Researcher: The target is a short chain dehydrogenase from Pedobacter.

Target sequence: MTLEKNTLAVVLNGSSLQGITAAKNLIHQYNRVLLVGHDRTELKAAMTEIAKQCPADKILYVEADLTRKSELAKLICLVKDKFGGADYVENCMQIEDATALAAFQTALKAFEEAALNSLQLA

Starting minibinder: MKKKTFEFEDITFAEMEAILLSIREAAKKRFGKRFRARHNFGVRARTPRVFDLSVEVEELPKN

Backbone model:
Amino acid sequence: MTLEKNTLAVVLNGSSLQGITAAKNLIHQYNRVLLVGHDRTELKAAMTEIAKQCPADKILYVEADLTRKSELAKLICLVKDKFGGADYVENCMQIEDATALAAFQTALKAFEEAALNSLQLA
Amino acid sequence: MKKKTFEFEDITFAEMEAILLSIREAAKKRFGKRFRARHNFGVRARTPRVFDLSVEVEELPKN
């Protein structure tokens, strides 16, 4: 078994159907799952749905507007400082505009580089 | 009731600690050692010093 104690999976757009589906899988692979989304009412509903299948204390959320650089930076800080870094990131964002998608993927790469434990200096 | 959920929004960390203690003490008075309390929380990136707290208290069966 390769799961480590206090491991964290992060699901971006975690209140979406795709995000909830991913989280339901990830709660079996990681100690905790963090849902990130733009609306706390939707995030609470997602947590309630997922908690039907796991102890309630495995699911956490951060409401953050991922298109705002200041909120993405705060998300990075929260993940590193409060949750010990991320061990996996699932991106469930659905962005159709090509320019917006490219900008988001740049931000996602910055998030992963800053917050993923597997990208620590070798 | 077998399970009861308590929800709180926009509370400080100190308030969260006090609420958790209060709920556990009330559950202990009612059920003795035959309960389980679990909680989760959420936070908003814009206001990271306050939390949303959900506490679930479950009465455990005798065996």

All structures and outcomes here are a model's predictions, unverified by measurement.

After Asp10Lys/Asn40Trp, is the binder predicted to attach better than before?

Modeller: No, less well. Binder Asp10 loses its salt bridge with target Arg40. Binder Trp40 lies against target Met47, Ala51 and Ala56, but gives up asparagine's hydrogen bond to the Ala56 backbone. Either swap could be responsible. The starting sequence remains the working design.

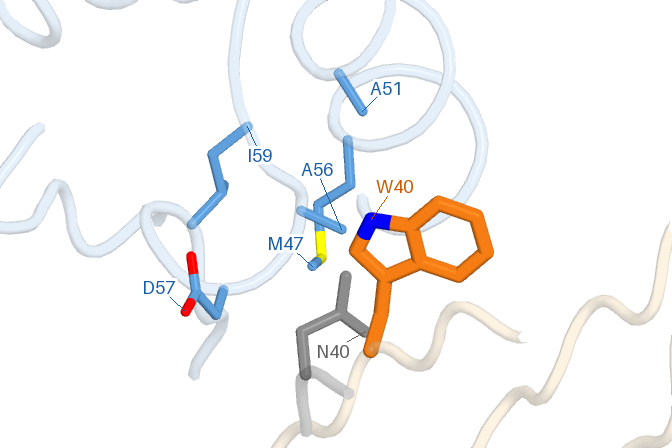
Asn40Trp near target Met47, Ala51 and Ala56, with the old side chain gray, the new one orange and target residues blue. Only one of the repeated predictions is pictured each time, with dashes for its possible hydrogen bonds; the text counts only contacts that most of the models share.

Researcher: Is predicted binding lower or higher after Arg38Gln/Arg46Lys?

Modeller: Neither; essentially the same. Binder Gln38 still touches target Pro55, and trades contact with Asp57 for a hydrogen bond to the Ala56 backbone. Binder Lys46 stays against target Glu71 without arginine's salt bridge, suggesting that bridge is dispensable or compensated for.

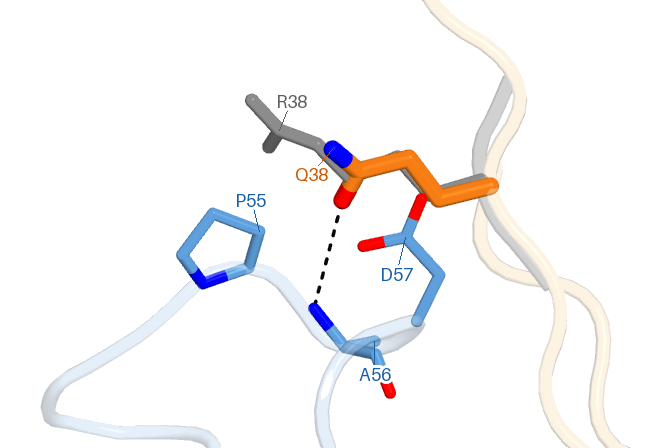
Arg38Gln beside target Pro55, Ala56 and Asp57.

Researcher: Would you label Gly42Thr a predicted gain, loss or neutral for binding?

Modeller: A large loss. Binder Gly42 only grazes target Tyr61, but sits in the second strand, between residues that pair with the target's backbone. With threonine, the binder cannot be placed reliably. A branched side chain probably leaves too little room for the strands to meet.

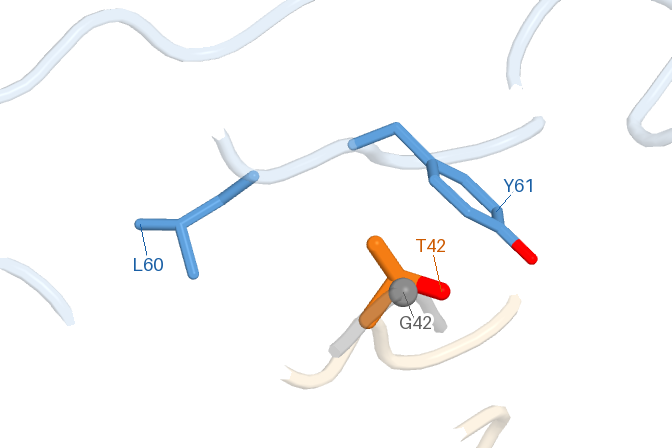
Gly42Thr laid onto the working design's pose, beside target Leu60 and Tyr61.

Researcher: Say we put Asp10Ser into the binder. Gain, loss or no real change?

Modeller: A predicted loss. The salt bridge from this first-strand position to target Arg40 disappears, and serine finds no lasting partner. Both replacements of Asp10 remove a negative charge, which seems useful in this working design.

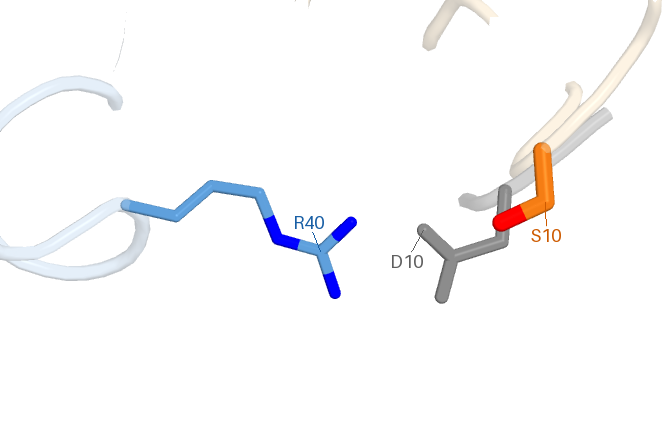
Asp10Ser beside target Arg40.

Researcher: If Val43Ala were made, would binding suffer?

Modeller: No, it is expected to hold steady. Binder Ala43 loses valine's contact with target Val62, but keeps the one with Leu78 and the backbone hydrogen bonds to Tyr61 and Glu63. Those bonds need no particular side chain, which may explain the tolerance.

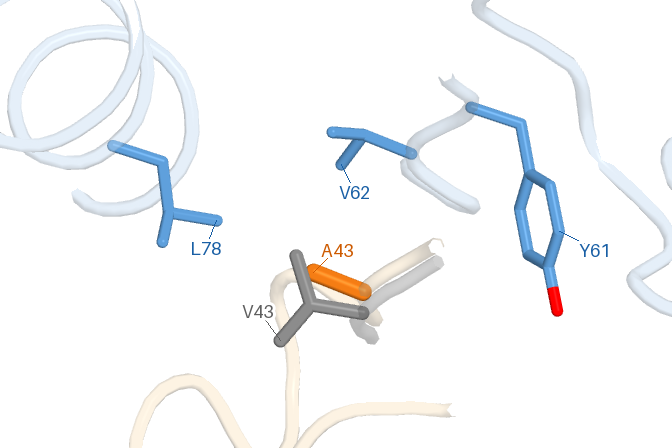
Val43Ala among target Tyr61, Val62 and Leu78.

Researcher: True or false: Ala45Trp/Asp52Arg would boost affinity.

Modeller: False; predicted affinity falls sharply, and no dependable bound arrangement emerges. Binder Ala45 normally nestles in a loop against target Ala64 and Glu71, where tryptophan may not fit. Binder Asp52 pairs with target Arg40 and touches Lys44, both of which could repel arginine. The two effects cannot be separated.

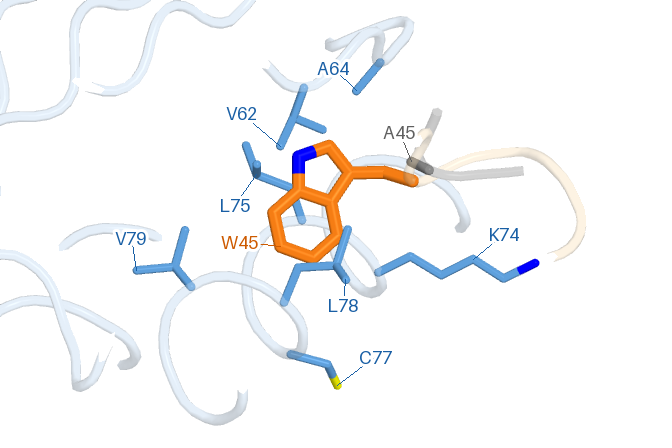
Ala45Trp laid onto the working design's pose, near target Ala64, Lys74, Leu75 and Leu78.

Researcher: Does the binder attach better after Arg30Lys/Phe51Leu?

Modeller: Yes, it is predicted to attach better. Neither binder position, 30 in the helix or 51 in the third strand, touches the target consistently before or after. Elsewhere, binder Phe13 gains contact with target Lys82, binder Pro48 meets target Leu78, and binder Asp52 forms a salt bridge with target Lys44, while binder Val43 leaves target Val62. The benefit looks indirect, and neither swap can claim it alone. Both enter the working design.

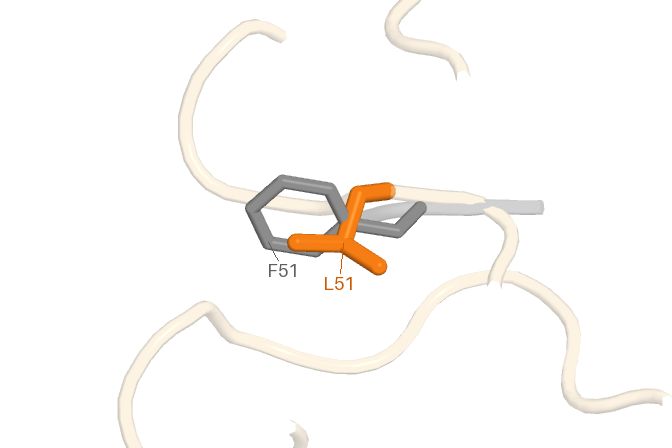
Phe51Leu, with no target residue close enough to draw.

Researcher: Is binding lower or higher after Val43Ile/Arg46Lys?

Modeller: Essentially the same, as modelled. Binder Ile43 keeps valine's backbone bonds and its contact with target Leu78, so the extra carbon finds no new partner. Binder Lys46 again touches target Glu71 but loses the salt bridge.

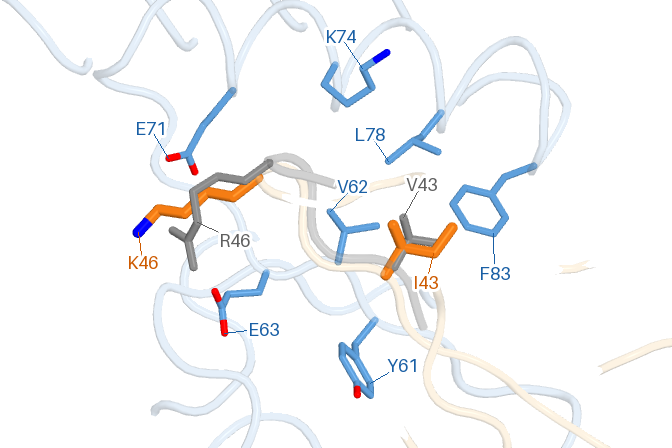
Val43Ile/Arg46Lys near target Tyr61, Glu63, Glu71 and Leu78.

Researcher: How would you label Asp52Asn: gain, loss or neutral?

Modeller: Neutral, by prediction. Binder Asp52 has salt bridges to target Arg40 and Lys44 and a hydrogen bond to Tyr61, whereas asparagine only brushes Arg40 and Tyr61. A new bridge from binder Arg44 to target Glu63 may compensate, but the contacts do not fully explain the tolerance.

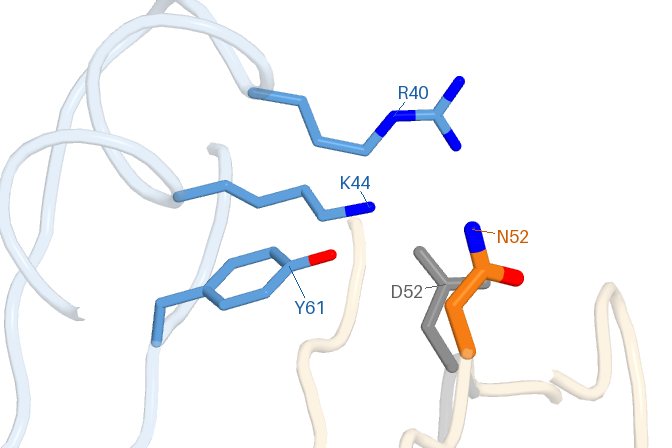
Asp52Asn beside target Arg40, Lys44 and Tyr61.

Researcher: Suppose we introduce Ala45Val/Glu56Leu. Gain, loss or no real change?

Modeller: A computed loss. Binder Val45 keeps alanine's contacts and adds target Lys74 and Leu75, while binder Pro48 loses target Leu78. Binder Leu56 lacks glutamate's faint contact with target Ala56. Valine may nudge the loop out of place, though either swap could be at fault.

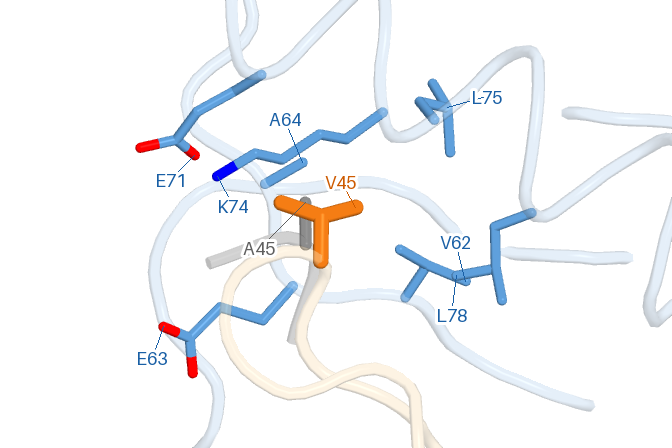
Ala45Val among target Ala64, Glu71, Lys74 and Leu75.

Researcher: Would binding suffer with Pro48Leu?

Modeller: No, predicted binding improves greatly. Like proline, binder Leu48 rests on target Leu78 from the third strand. Now binder Phe13 also reaches that leucine, binder Arg44 forms a salt bridge with target Glu63, and the backbone of binder Arg46 hydrogen-bonds to target Lys74. The bridges from binder Glu9 to target Lys44 and binder Asp10 to target Arg40 are lost. Replacing rigid proline with a longer nonpolar residue may let the neighbouring loop settle against the target's helix. Leu48 joins the working design.

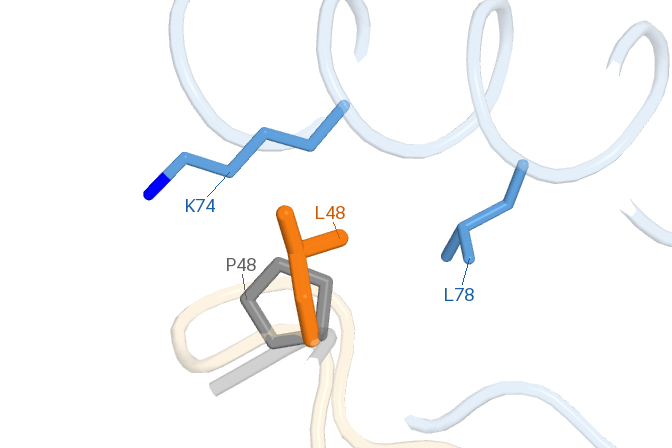
Pro48Leu beside target Lys74 and Leu78.

Researcher: True or false: Glu9Lys would raise affinity.

Modeller: False; predicted affinity stays level. Binder Glu9 loses its salt bridge with target Arg40, and lysine puts a positive charge near both Arg40 and Lys44. Water may screen these charges, but the contacts alone would suggest a penalty.

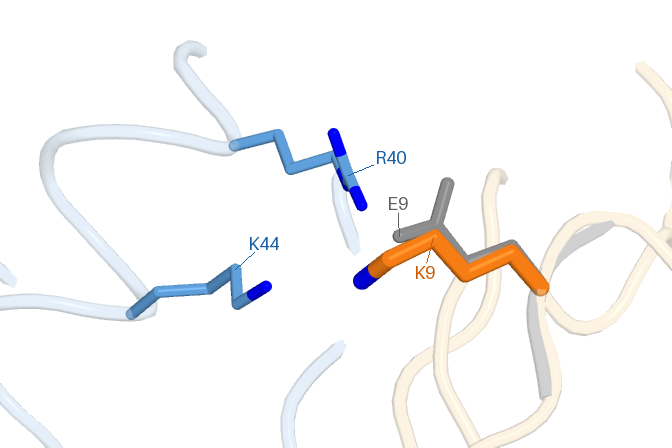
Glu9Lys near target Arg40 and Lys44.

Researcher: After Arg44Lys, does the binder attach better?

Modeller: No, about as before in the prediction. Binder Lys44 lies less snugly against target Glu63 than arginine does but preserves the salt bridge, so either positive side chain seems to serve.

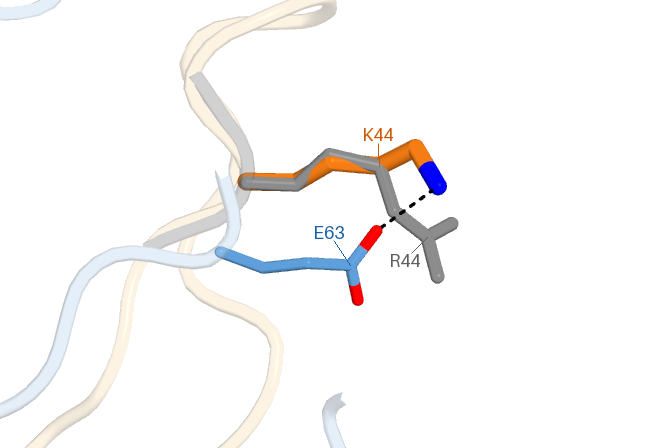
Arg44Lys beside target Glu63.

Researcher: Is binding lower or higher with Leu48Ile/Leu51Asp?

Modeller: It is predicted to be lower. Binder Ile48 keeps target Leu78 and adds Lys74. In the working design, binder Leu51 now touches target Arg40 and hydrogen-bonds to it through the backbone. Aspartate trades that bond for a salt bridge and a hydrogen bond to target Tyr61, but approaches the target's negative Glu63. Repulsion there, or isoleucine's branching close to the backbone, could outweigh the new contacts.

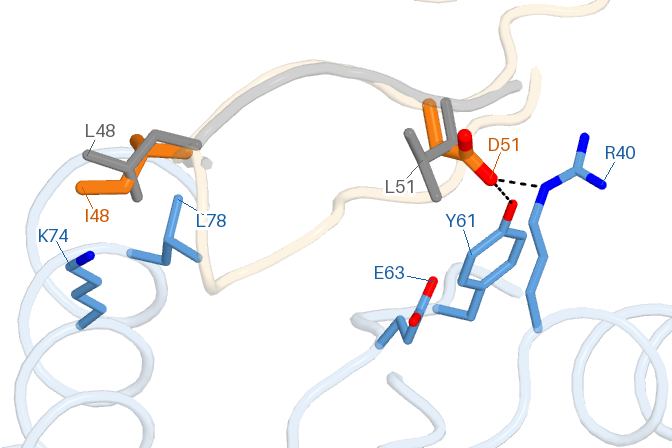
Leu48Ile/Leu51Asp with target Arg40, Tyr61, Glu63, Lys74 and Leu78.

Researcher: Is Leu60Tyr a gain, a loss or neutral?

Modeller: Neutral, as computed. Neither side chain at this binder loop position makes lasting contact with the target, so the aromatic ring presumably has nothing to act on.

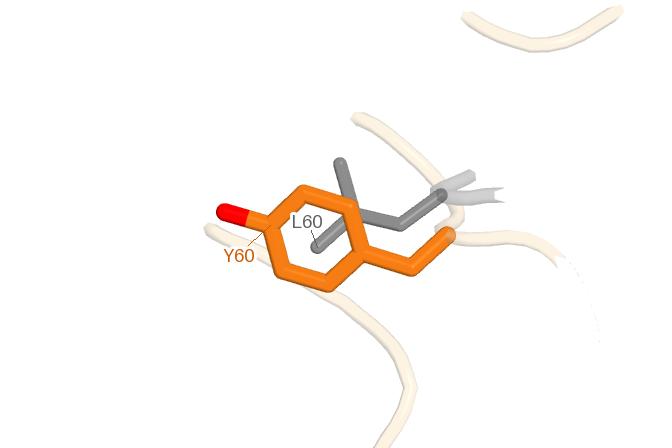
Leu60Tyr, with no target residue near enough to show.

Researcher: Say we make Phe13Leu/Gly42Ala. Gain, loss or no real change?

Modeller: A large predicted loss. In the binder's helix, Leu13 keeps target Lys82 but no longer reaches Leu78. Binder Ala42 presses on target Tyr61, which loses its backbone hydrogen bond with binder Phe41. Given Gly42Thr, I suspect even a methyl group pries the strands apart, although Leu13 may contribute.

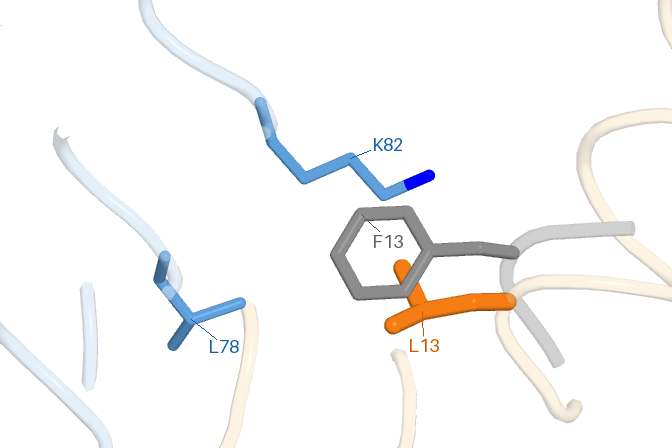
Phe13Leu beside target Leu78 and Lys82.

Researcher: If Glu9Asp/Phe13Tyr were made, would binding suffer?

Modeller: No, it is expected to hold steady. Binder Asp9 preserves the bridge to target Arg40. Binder Tyr13 keeps target Lys82 and loses Leu78, just as Leu13 does. That loss seems tolerable, adding to the suspicion about Ala42 in the previous design.

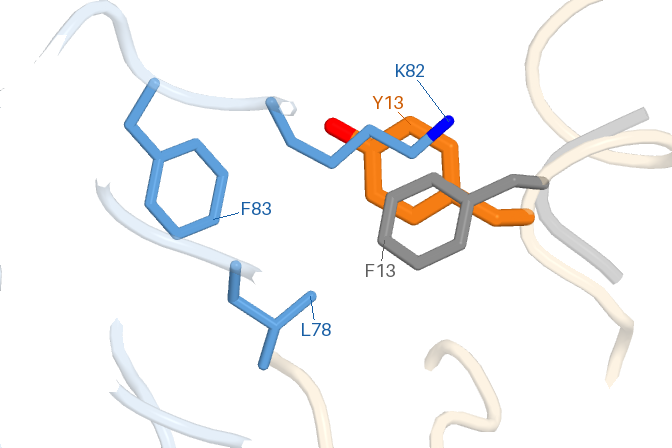
Phe13Tyr near target Leu78, Lys82 and Phe83.

Researcher: True or false: Leu51Phe would boost affinity.

Modeller: False; modelled affinity drops steeply. Binder Phe51 spreads across target Arg40, Tyr61 and Glu63, but lacks leucine's backbone bond to Arg40. Hydrogen bonds from binder Asn40 to target Ala56 and binder Phe41 to target Tyr61 also vanish, so the ring may disturb the strand pairing. This single reversal supports leucine over the original phenylalanine, at least alongside binder Leu48.

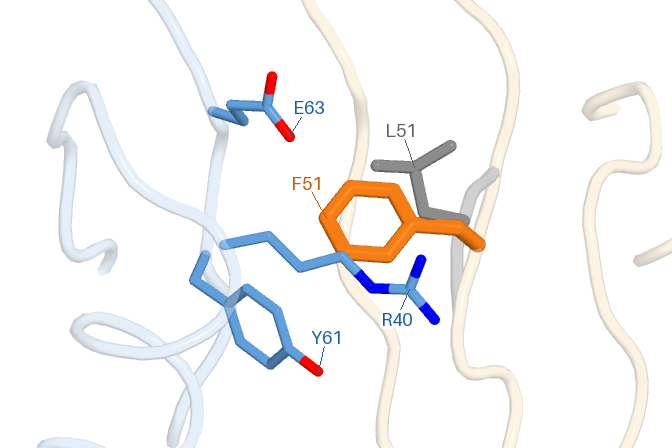
Leu51Phe among target Arg40, Tyr61 and Glu63.

Researcher: Does the binder attach better after Ala27Leu/Arg46Lys?

Modeller: No, it is predicted to attach about as before. Binder helix position 27 has no consistent target partner with either residue. Binder position 46 now bonds to target Lys74 through its backbone, which lysine does too.

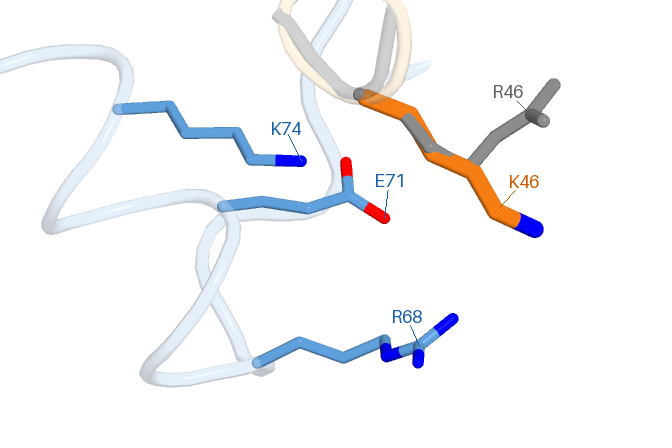
Arg46Lys near target Arg68, Glu71 and Lys74.

Researcher: Which design comes out best overall?

Modeller: The one carrying Arg30Lys/Pro48Leu/Phe51Leu, which is predicted to bind far better than the start.

Its sequence: MKKKTFEFEDITFAEMEAILLSIREAAKKKFGKRFRARHNFGVRARTLRVLDLSVEVEELPKN

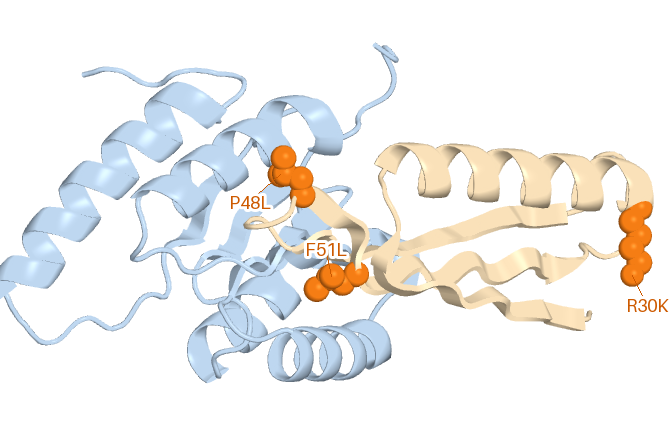
The whole final complex, with the target pale blue, the binder pale orange and side chains that differ from the start as orange spheres.

Researcher: What does this target want from a binder?

Modeller: The predictions favor close strand pairing, with the backbones of binder Phe41, Val43 and Ala45 bonded to target Tyr61 and Glu63. They favor glycine at binder position 42 and probably a small residue at 45, while 43 accepts alanine, valine or isoleucine. Binder Asn40 adds a hydrogen bond to the backbone of target Ala56.

Beside the strand, they favor nonpolar packing: binder Phe41 on target Leu60 and Phe83, binder Leu48 on target Leu78, and an aromatic ring at binder position 13 against target Lys82. Near target Arg40, leucine suits binder position 51, with aspartate or asparagine at 52.

Individual salt bridges are often dispensable, although binder Asp10 appears to help in the starting design. The predictions argue against proline at binder position 48, phenylalanine at 51, and added bulk where the strands meet, even when it brings more contacts.